# Reading an interface: a minibinder against FliW

The target was the flagellar assembly factor FliW from Clostridium, and the starting design was an 80-residue minibinder. Every structure and binding outcome here was computed, not measured.

Target sequence: MMTAEEKDKNVITFNNGLPGFESLKTFVLEDIEGSEPFKNLKSTEDENIGFVTIVPFDFKVDYEVKLTEAVINSLKIEAPEDVLILNTVTLNSDAKKITTNLKAPIIINSKNNLGYQMILDRENYSIKHPLIKE

Starting binder: MSVSAEVIVTRRPDGTIFLKLPLSYLTDDGKPVFITQQLVLEEDEEEAIEELEEDLEDLVEFIEENGPEAAFALMAAALQ

Structure prediction before any mutation:
């Protein structure tokens, strides 16, 4: 018999919140209108807050995120396969203008659902990286 | 059907600009959806903010004209 606690394991906990939303600690990933590749990272604490996200490697295969020791320790990451990376999206009616923020990946340990948003120190990574090349 | 969006500008003491872009709409069966987009600018770029406001108005019209399911399907299909 499956317990209600097993169904609630999809909640992602950001112990320090997200930059600009530090008081919001818990989120879930939900589909947006059945559209791939978009997911809504939706707050469980403020129904008015959700962030459109994508998996950045689907759009930039050479994307690199070097996790700091602090992030590894705080998320209790034990292996590379524990790591899920999502980046936020800025929507636009012109698909060529849809962008993702490569400087601020969201790091999730998929085994324990702890999350943290990093700010990368890479000059060549844009906060407005187009999802469509050229 | 009501689609709304806003640009909220917060100017920080270190000169950086936080932009919050709440977007909301109703699904075809009347369920509210809320999406908040966030951008950070390192300095006050008035033209960039104005362009973003215009783009957001265009996004609202796009969702209103097509409906949210079709609008997101069109954006997603173009990324394929």
């Amino acid at each position: 018999m499956m317990t209600a606690e097993e169904k609630d394991k999809n909640v992602i906990t950001f112990n320090n919140g997200l930059p600009g939303f530090e008081s919001l600690k818990t989120f879930v990933l939900e589909d947006i209108e059945g559209s791939e590749p978009f997911k809504n990272l939706k707050s469980t604490e403020d129904e008015n807050i959700g962030f459109v996200t994508i998996v950045p490697f689907d759009f930039k295969v050479d994307y690199e995120v070097k996790l700091t020791e602090a992030v590894i320790n705080s998320l209790k990451i034990e292996a590379p396969e524990d790591v899920l990376i999502l980046n936020t999206v800025t929507l636009n009616s012109d698909a060529k203008k849809i962008t993702t923020n490569l400087k601020a990946p969201i790091i999730i340990n998929s085994k324990n659902n702890l999350g943290y948003q990093m700010i990368l120190d890479r000059e060549n990574y844009s906060i407005k990286h187009p999802l469509i090349k050229e | 059907m009501s689609v709304s969006a806003e640009v909220i500008v917060t100017r920080r003491p270190d000169g950086t600009i936080f932009l919050k872009l709440p977007l909301s709409y109703l699904t075809d069966d009347g369920k509210p959806v809320f999406i908040t987009q966030q951008l950070v600018l390192e300095e006050d770029e008035e033209e960039a903010i104005e362009e973003l406001e215009e783009d957001l108005e265009d996004l609202v019209e796009f969702i209103e004209e097509n409906g949210p399911e079709a609008a997101f399907a069109l954006m997603a299909a173009a990324l394929q």

The binder's third strand lay against the target, with Thr36 pairing backbone to backbone with target Gly50. Its first helix offered Glu51 and Asp55 to target Lys97, while its second laid Phe72, Met75 and Leu79 on a largely hydrophobic surface including target Phe38, Leu91 and Ile98. Each variant was built on the baseline, meaning the best design so far, and compared with it.

## 1. V40L, A48E, L79V

With V40L, A48E and L79V in place, the binder was predicted to bind much better. Binder position 48, previously without a steady contact, formed a salt bridge to target Lys128. The smaller Val79 kept target Pro37, Phe38 and Leu131 but released Phe59 and Ile132, while Leu40 only grazed the target. The charge pair plausibly helped, though no swap was isolated. All three entered the baseline.

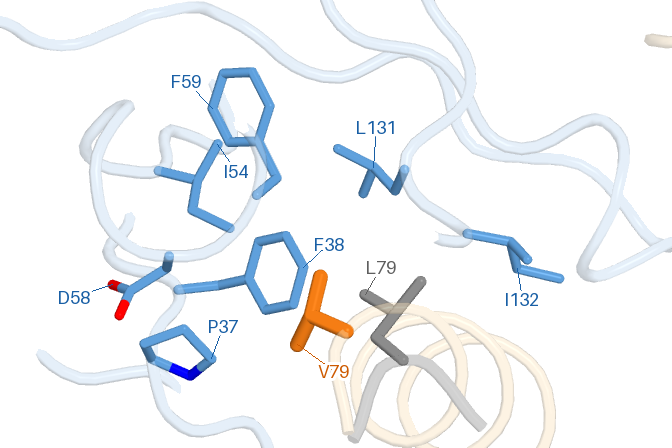
L79V near target Pro37, Phe38 and Leu131, with the old side chain gray, the new one orange and target residues blue. Dashes in these pictures mark polar contacts in a single prediction; the description keeps to bonds found in a majority of the models.

## 2. T36A, E61D, F62Y

Together, T36A, E61D and F62Y severely compromised predicted affinity. Binder Ala36 kept the backbone pairing, Tyr62 still met target Ser93, and position 61 stayed off the interface, so local contacts explained little. Nearby, binder Gln37 lost hydrogen bonds to target Thr88, Val89 and Thr90.

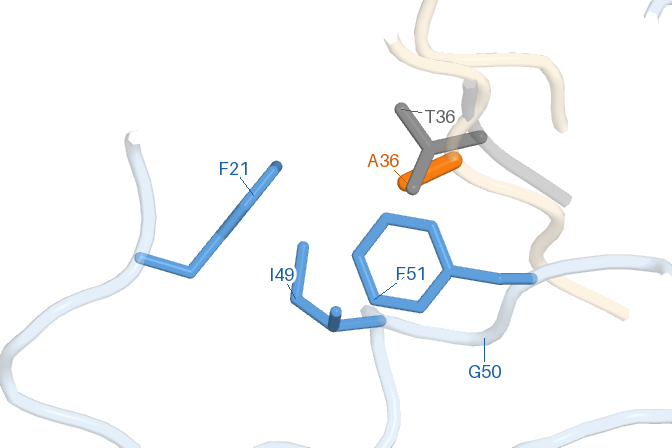
T36A beside target Phe21, Ile49, Gly50 and Phe51.

## 3. K20R, D58N, M75L

The K20R, D58N, M75L variant looked like a step backward in the model. Binder Arg20 lacked lysine's hydrogen bond to the backbone of target Gly20, and Leu75 no longer reached target Val52, perhaps because leucine is shorter and less flexible than methionine. Binder position 58 remained marginal.

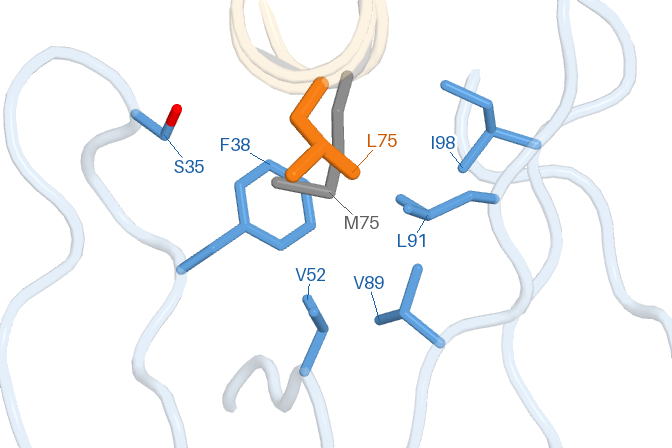
M75L among target Phe38, Val52, Leu91 and Ile98.

## 4. K20L, F72L, M75L

K20L, F72L and M75L made for a much worse predicted binder. Binder Leu20 had no side-chain donor for target Gly20, and Leu72 only brushed target Ile32, where the aromatic ring had rested. This time Leu75 reached target Val52 but lost Ile98, suggesting that leucine could not span the whole patch.

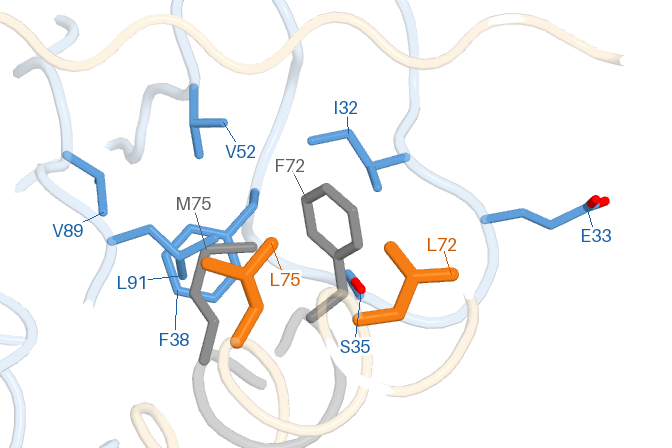
M75L and F72L near target Ile32, Phe38, Val52 and Leu91.

## 5. I35L, E51Y, M75H

Following I35L, E51Y and M75H, predicted binding was greatly reduced. Binder His75 gained a hydrogen bond to the backbone of target Asn92 but left Val52 and Leu91, probably a poor trade on a greasy surface. Binder Tyr51 forfeited a salt bridge to target Lys128, while Leu35 kept its predecessor's contact.

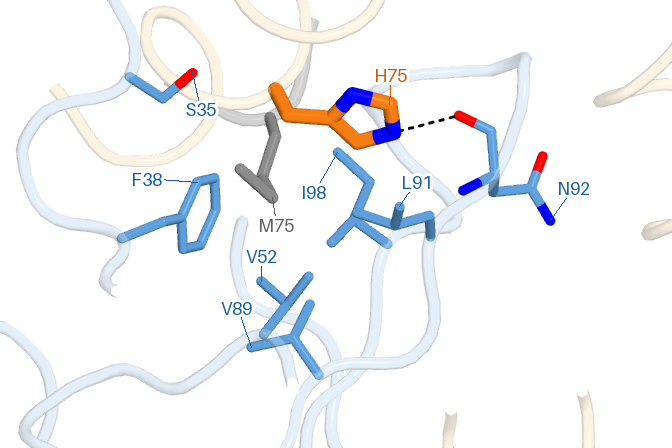
M75H near target Phe38, Asn92 and Ile98.

## 6. F18I, T36V, Q37T

With F18I, T36V and Q37T introduced, computed affinity fell sharply. Binder Thr37 lay against target Thr90 but seemed too short for glutamine's hydrogen bonds to target Thr88, Val89 and Thr90. Binder Ile18 lost target Pro19, whereas Val36 kept its contacts and added target Phe21.

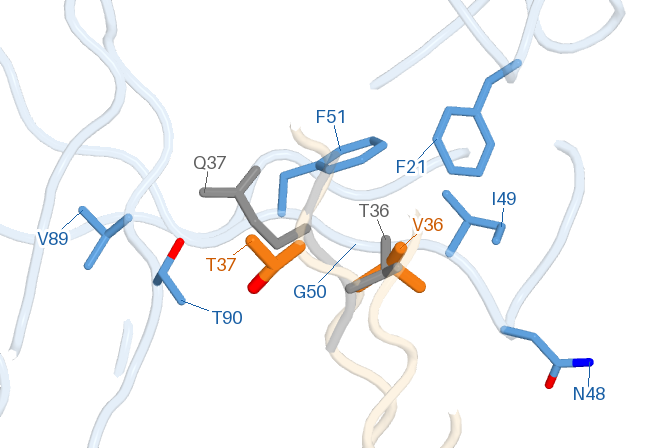
T36V and Q37T near target Phe21, Phe51 and Thr90.

## 7. F34Y, L39I, A78L

Carrying F34Y, L39I and A78L, the binder was expected to bind far worse. Binder Leu78 settled against target Ala95, Ile98, Leu131 and Ile132, and Tyr34 still met target Asn48. However, Ile39 left target Asn101, and binder Gln37 again lost hydrogen bonds. Extra hydrophobic contact did not guarantee a gain.

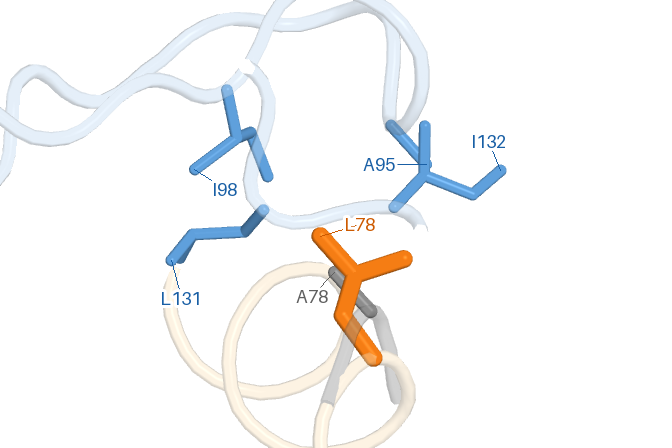
A78L among target Ala95, Ile98, Leu131 and Ile132.

## 8. K20L, D29N, I49E

K20L, D29N and I49E badly weakened modelled affinity. Binder Leu20 again kept target Phe21 but lost Gly20. Binder positions 29 and 49 had no steady target contact before or after, so the missing hydrogen bond was a plausible cause, although effects on the binder's fold could not be excluded.

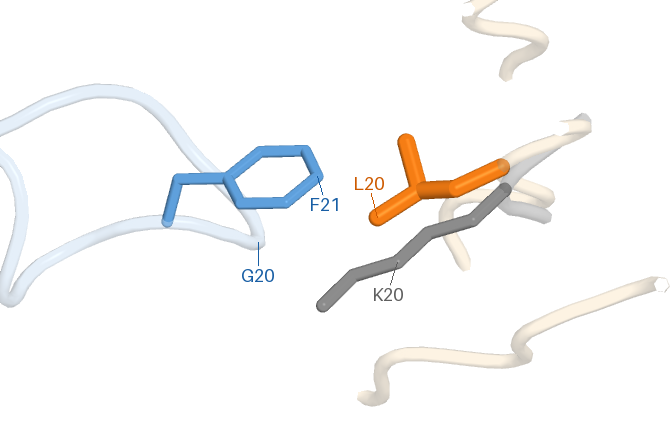
K20L beside target Gly20 and Phe21.

## 9. F34M, Q38M, A76L

The F34M, Q38M, A76L variant looked like a large predicted setback. Binder Gln38 had hydrogen-bonded to target Gln117 and the backbone of Pro19. Methionine, similar in length but lacking the amide, lost both and rested on target Phe21. Binder Met34 retained target Asn48, and Leu76 made only glancing contact.

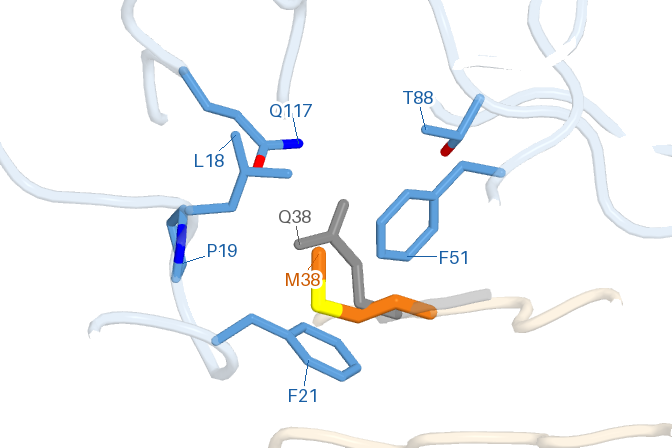
Q38M near target Pro19, Phe21, Phe51 and Gln117.

## 10. L39V, E42D, A76L

L39V, E42D and A76L yielded a far weaker binder in the prediction. Two shortened binder side chains lost their partners: Val39 left target Asn101, and Asp42 dropped the salt bridge to target Lys103 despite keeping its charge. Leu76 now leaned on target Ser35 and Phe38, apparently without compensating.

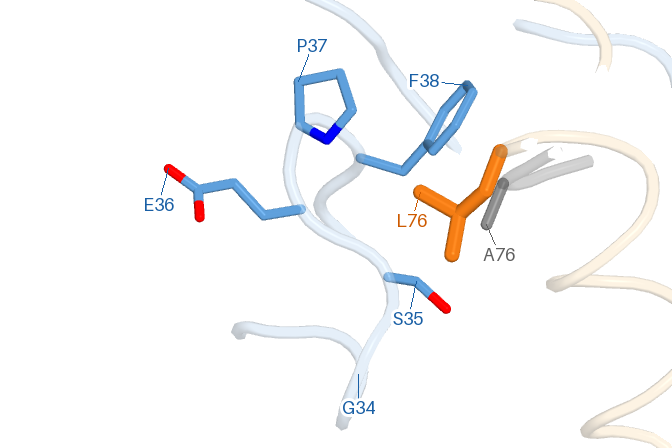
A76L beside target Ser35 and Phe38.

## 11. L40V, E48Y, A78D

After L40V, E48Y and A78D, computed binding was strongly reduced. Binder Tyr48 touched target Ile127 and Lys128 but could not form the salt bridge. Asp78 placed a charge against hydrophobic target Ile132, a likely penalty, while Val40 contacted target Ile119.

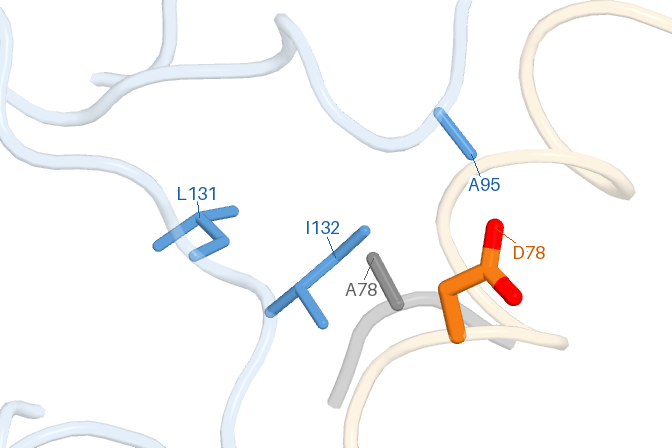
A78D near target Ala95, Leu131 and Ile132.

## 12. F34E, L41V, L56V

With F34E, L41V and L56V, predicted affinity dropped steeply. Binder Glu34 still met target Asn48, Val41 still met target Ile127, and position 56 stayed off the interface. These contacts did not explain the result, although binder Gln37 once more lost its bonds to target Thr88, Val89 and Thr90.

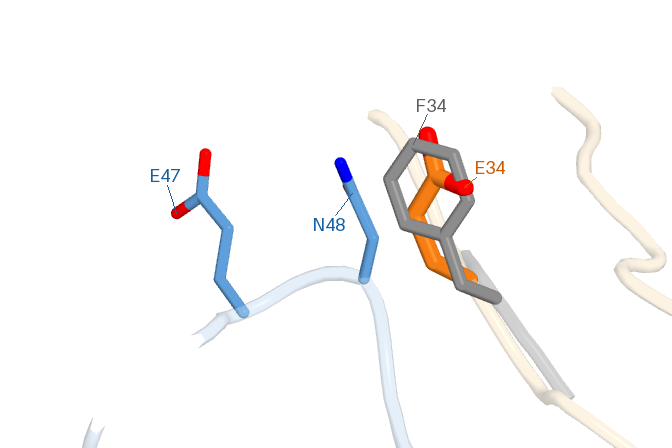
F34E beside target Glu47 and Asn48.

## 13. F34T, L59M, Q80H

With F34T, L59M and Q80H in place, much poorer binding was predicted. Binder Met59 added target Ser93 to Leu91 and Asn92, Thr34 kept target Asn48, and position 80 remained uninvolved. The visible losses lay elsewhere, between binder Thr36 and target Ile49 and in binder Gln37's hydrogen bonds.

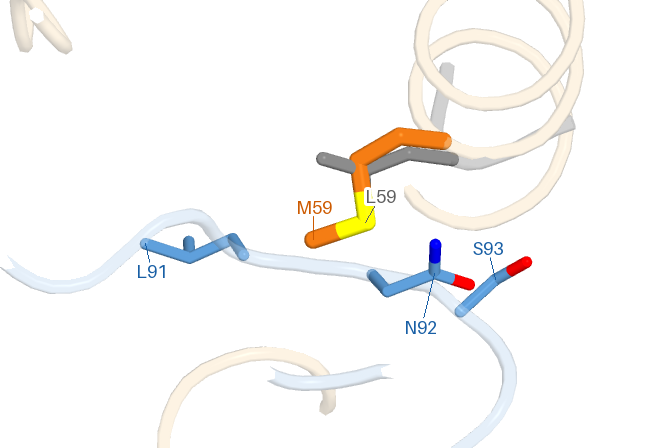
L59M against target Leu91, Asn92 and Ser93.

## 14. F34L, E42N, F72Y

F34L, E42N and F72Y cut predicted affinity heavily. Binder Leu34 added target Ile49, but neutral Asn42 lost the salt bridge to target Lys103. Binder Tyr72 no longer held target Ile32, suggesting that the added hydroxyl fitted poorly there.

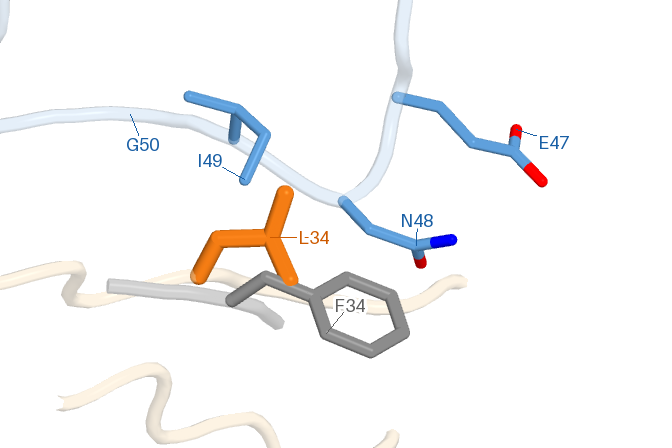
F34L near target Asn48 and Ile49.

## 15. P22E, F34I, T36V

The P22E, F34I, T36V variant looked like an improvement in the model. Binder Ile34 touched target Asn48 and Ile49 and formed backbone hydrogen bonds with Asn48 and Gly50, extending the strand pairing. Val36 added target Phe21, which Glu22 merely skimmed.

Beta-branched hydrophobic residues favor strands, which may explain why this combination worked where leucine or threonine at 34 had not. Still, T36V had also appeared in a losing variant, and no swap could take sole credit. All three joined the baseline.

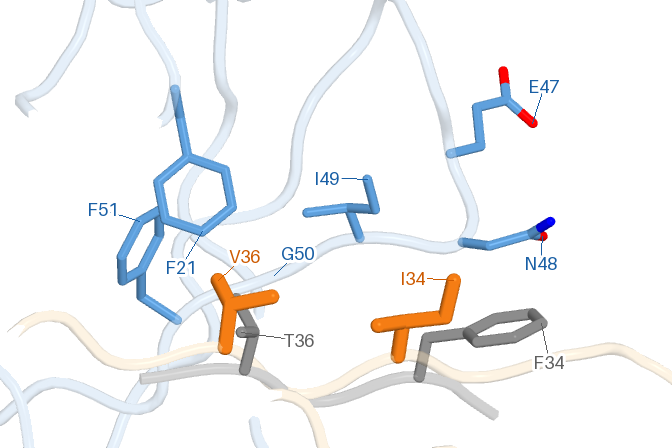
T36V and F34I along target Asn48, Ile49, Gly50 and Phe51.

## 16. P32W, Q38L, E48Y

P32W, Q38L and E48Y made for a worse predicted binder. Binder Leu38 lay against target Pro19 and Gly20 but lost the hydrogen bonds to Pro19, Asn101 and Gln117. Tyr48 again gave up the salt bridge to target Lys128, although binder Glu45 picked one up. The bulky Trp32 held target Asn48 more loosely than proline had.

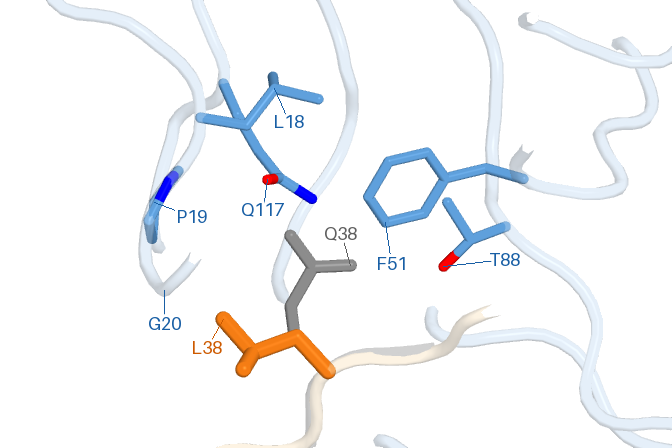
Q38L near target Pro19, Gly20, Phe51 and Gln117.

## 17. Q37H, E51R, A78S

Following Q37H, E51R and A78S, modelled binding was much reduced. Binder His37 bonded to the backbone of target Val89 but lost the hydrogen bonds to Thr88 and Thr90, perhaps because a rigid ring cannot mimic a flexible amide. Arg51 reversed a charge near target Lys97 and Lys128 and made no steady contact. Ser78 still touched target Ile132.

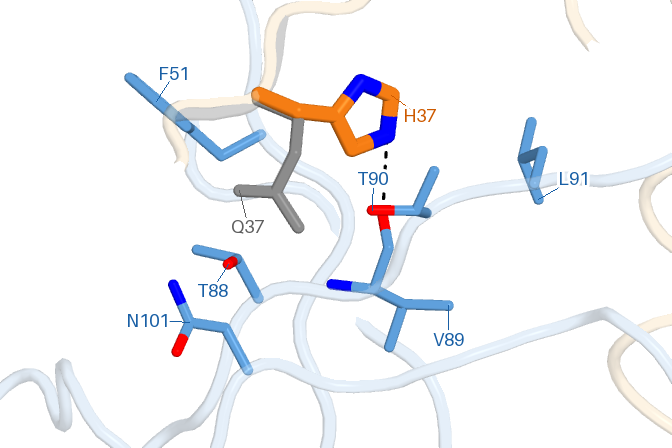
Q37H beside target Thr88, Val89 and Thr90.

## The resulting design and what FliW favors

Variant 15 was the best overall, combining P22E, F34I, T36V, V40L, A48E and L79V. It was predicted to bind far better than the starting design, with a confidently modelled interface.

Final binder: MSVSAEVIVTRRPDGTIFLKLELSYLTDDGKPVIIVQQLLLEEDEEEEIEELEEDLEDLVEFIEENGPEAAFALMAAAVQ

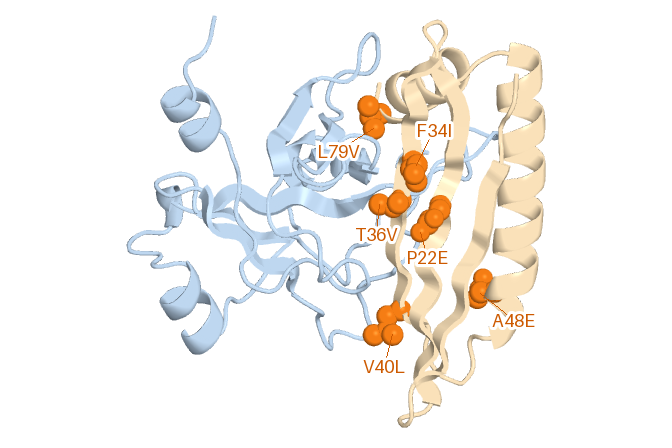
The whole final complex, with the target pale blue, the binder pale orange and side chains that differ from the start as orange spheres.

Because swaps always came in groups, these preferences are inferences. The predictions favor a binder strand paired with target Asn48 and Gly50, carrying Ile34 and Val36. Beside these, they favor glutamines at binder positions 37 and 38, the first bonding to target Thr88 and Thr90, the second to Pro19 and Gln117. Loss of the bond to Thr88 accompanied many setbacks, even when Gln37 itself was unchanged.

On the second helix, the predictions favor hydrophobic binder residues: Phe72 against target Ile32, a long, flexible Met75 spanning target Phe38, Val52, Leu91 and Ile98, and Val79 by target Pro37 and Leu131. Elsewhere, they favor binder Leu39 against target Asn101, Lys20 donating to the backbone of target Gly20, and acidic Glu48 and Asp55 facing target Lys128 and Lys97.

They argue against trading hydrogen bonds or salt bridges for bulk, shortening side chains that must reach a polar partner, and placing polar or charged groups on the hydrophobic patch.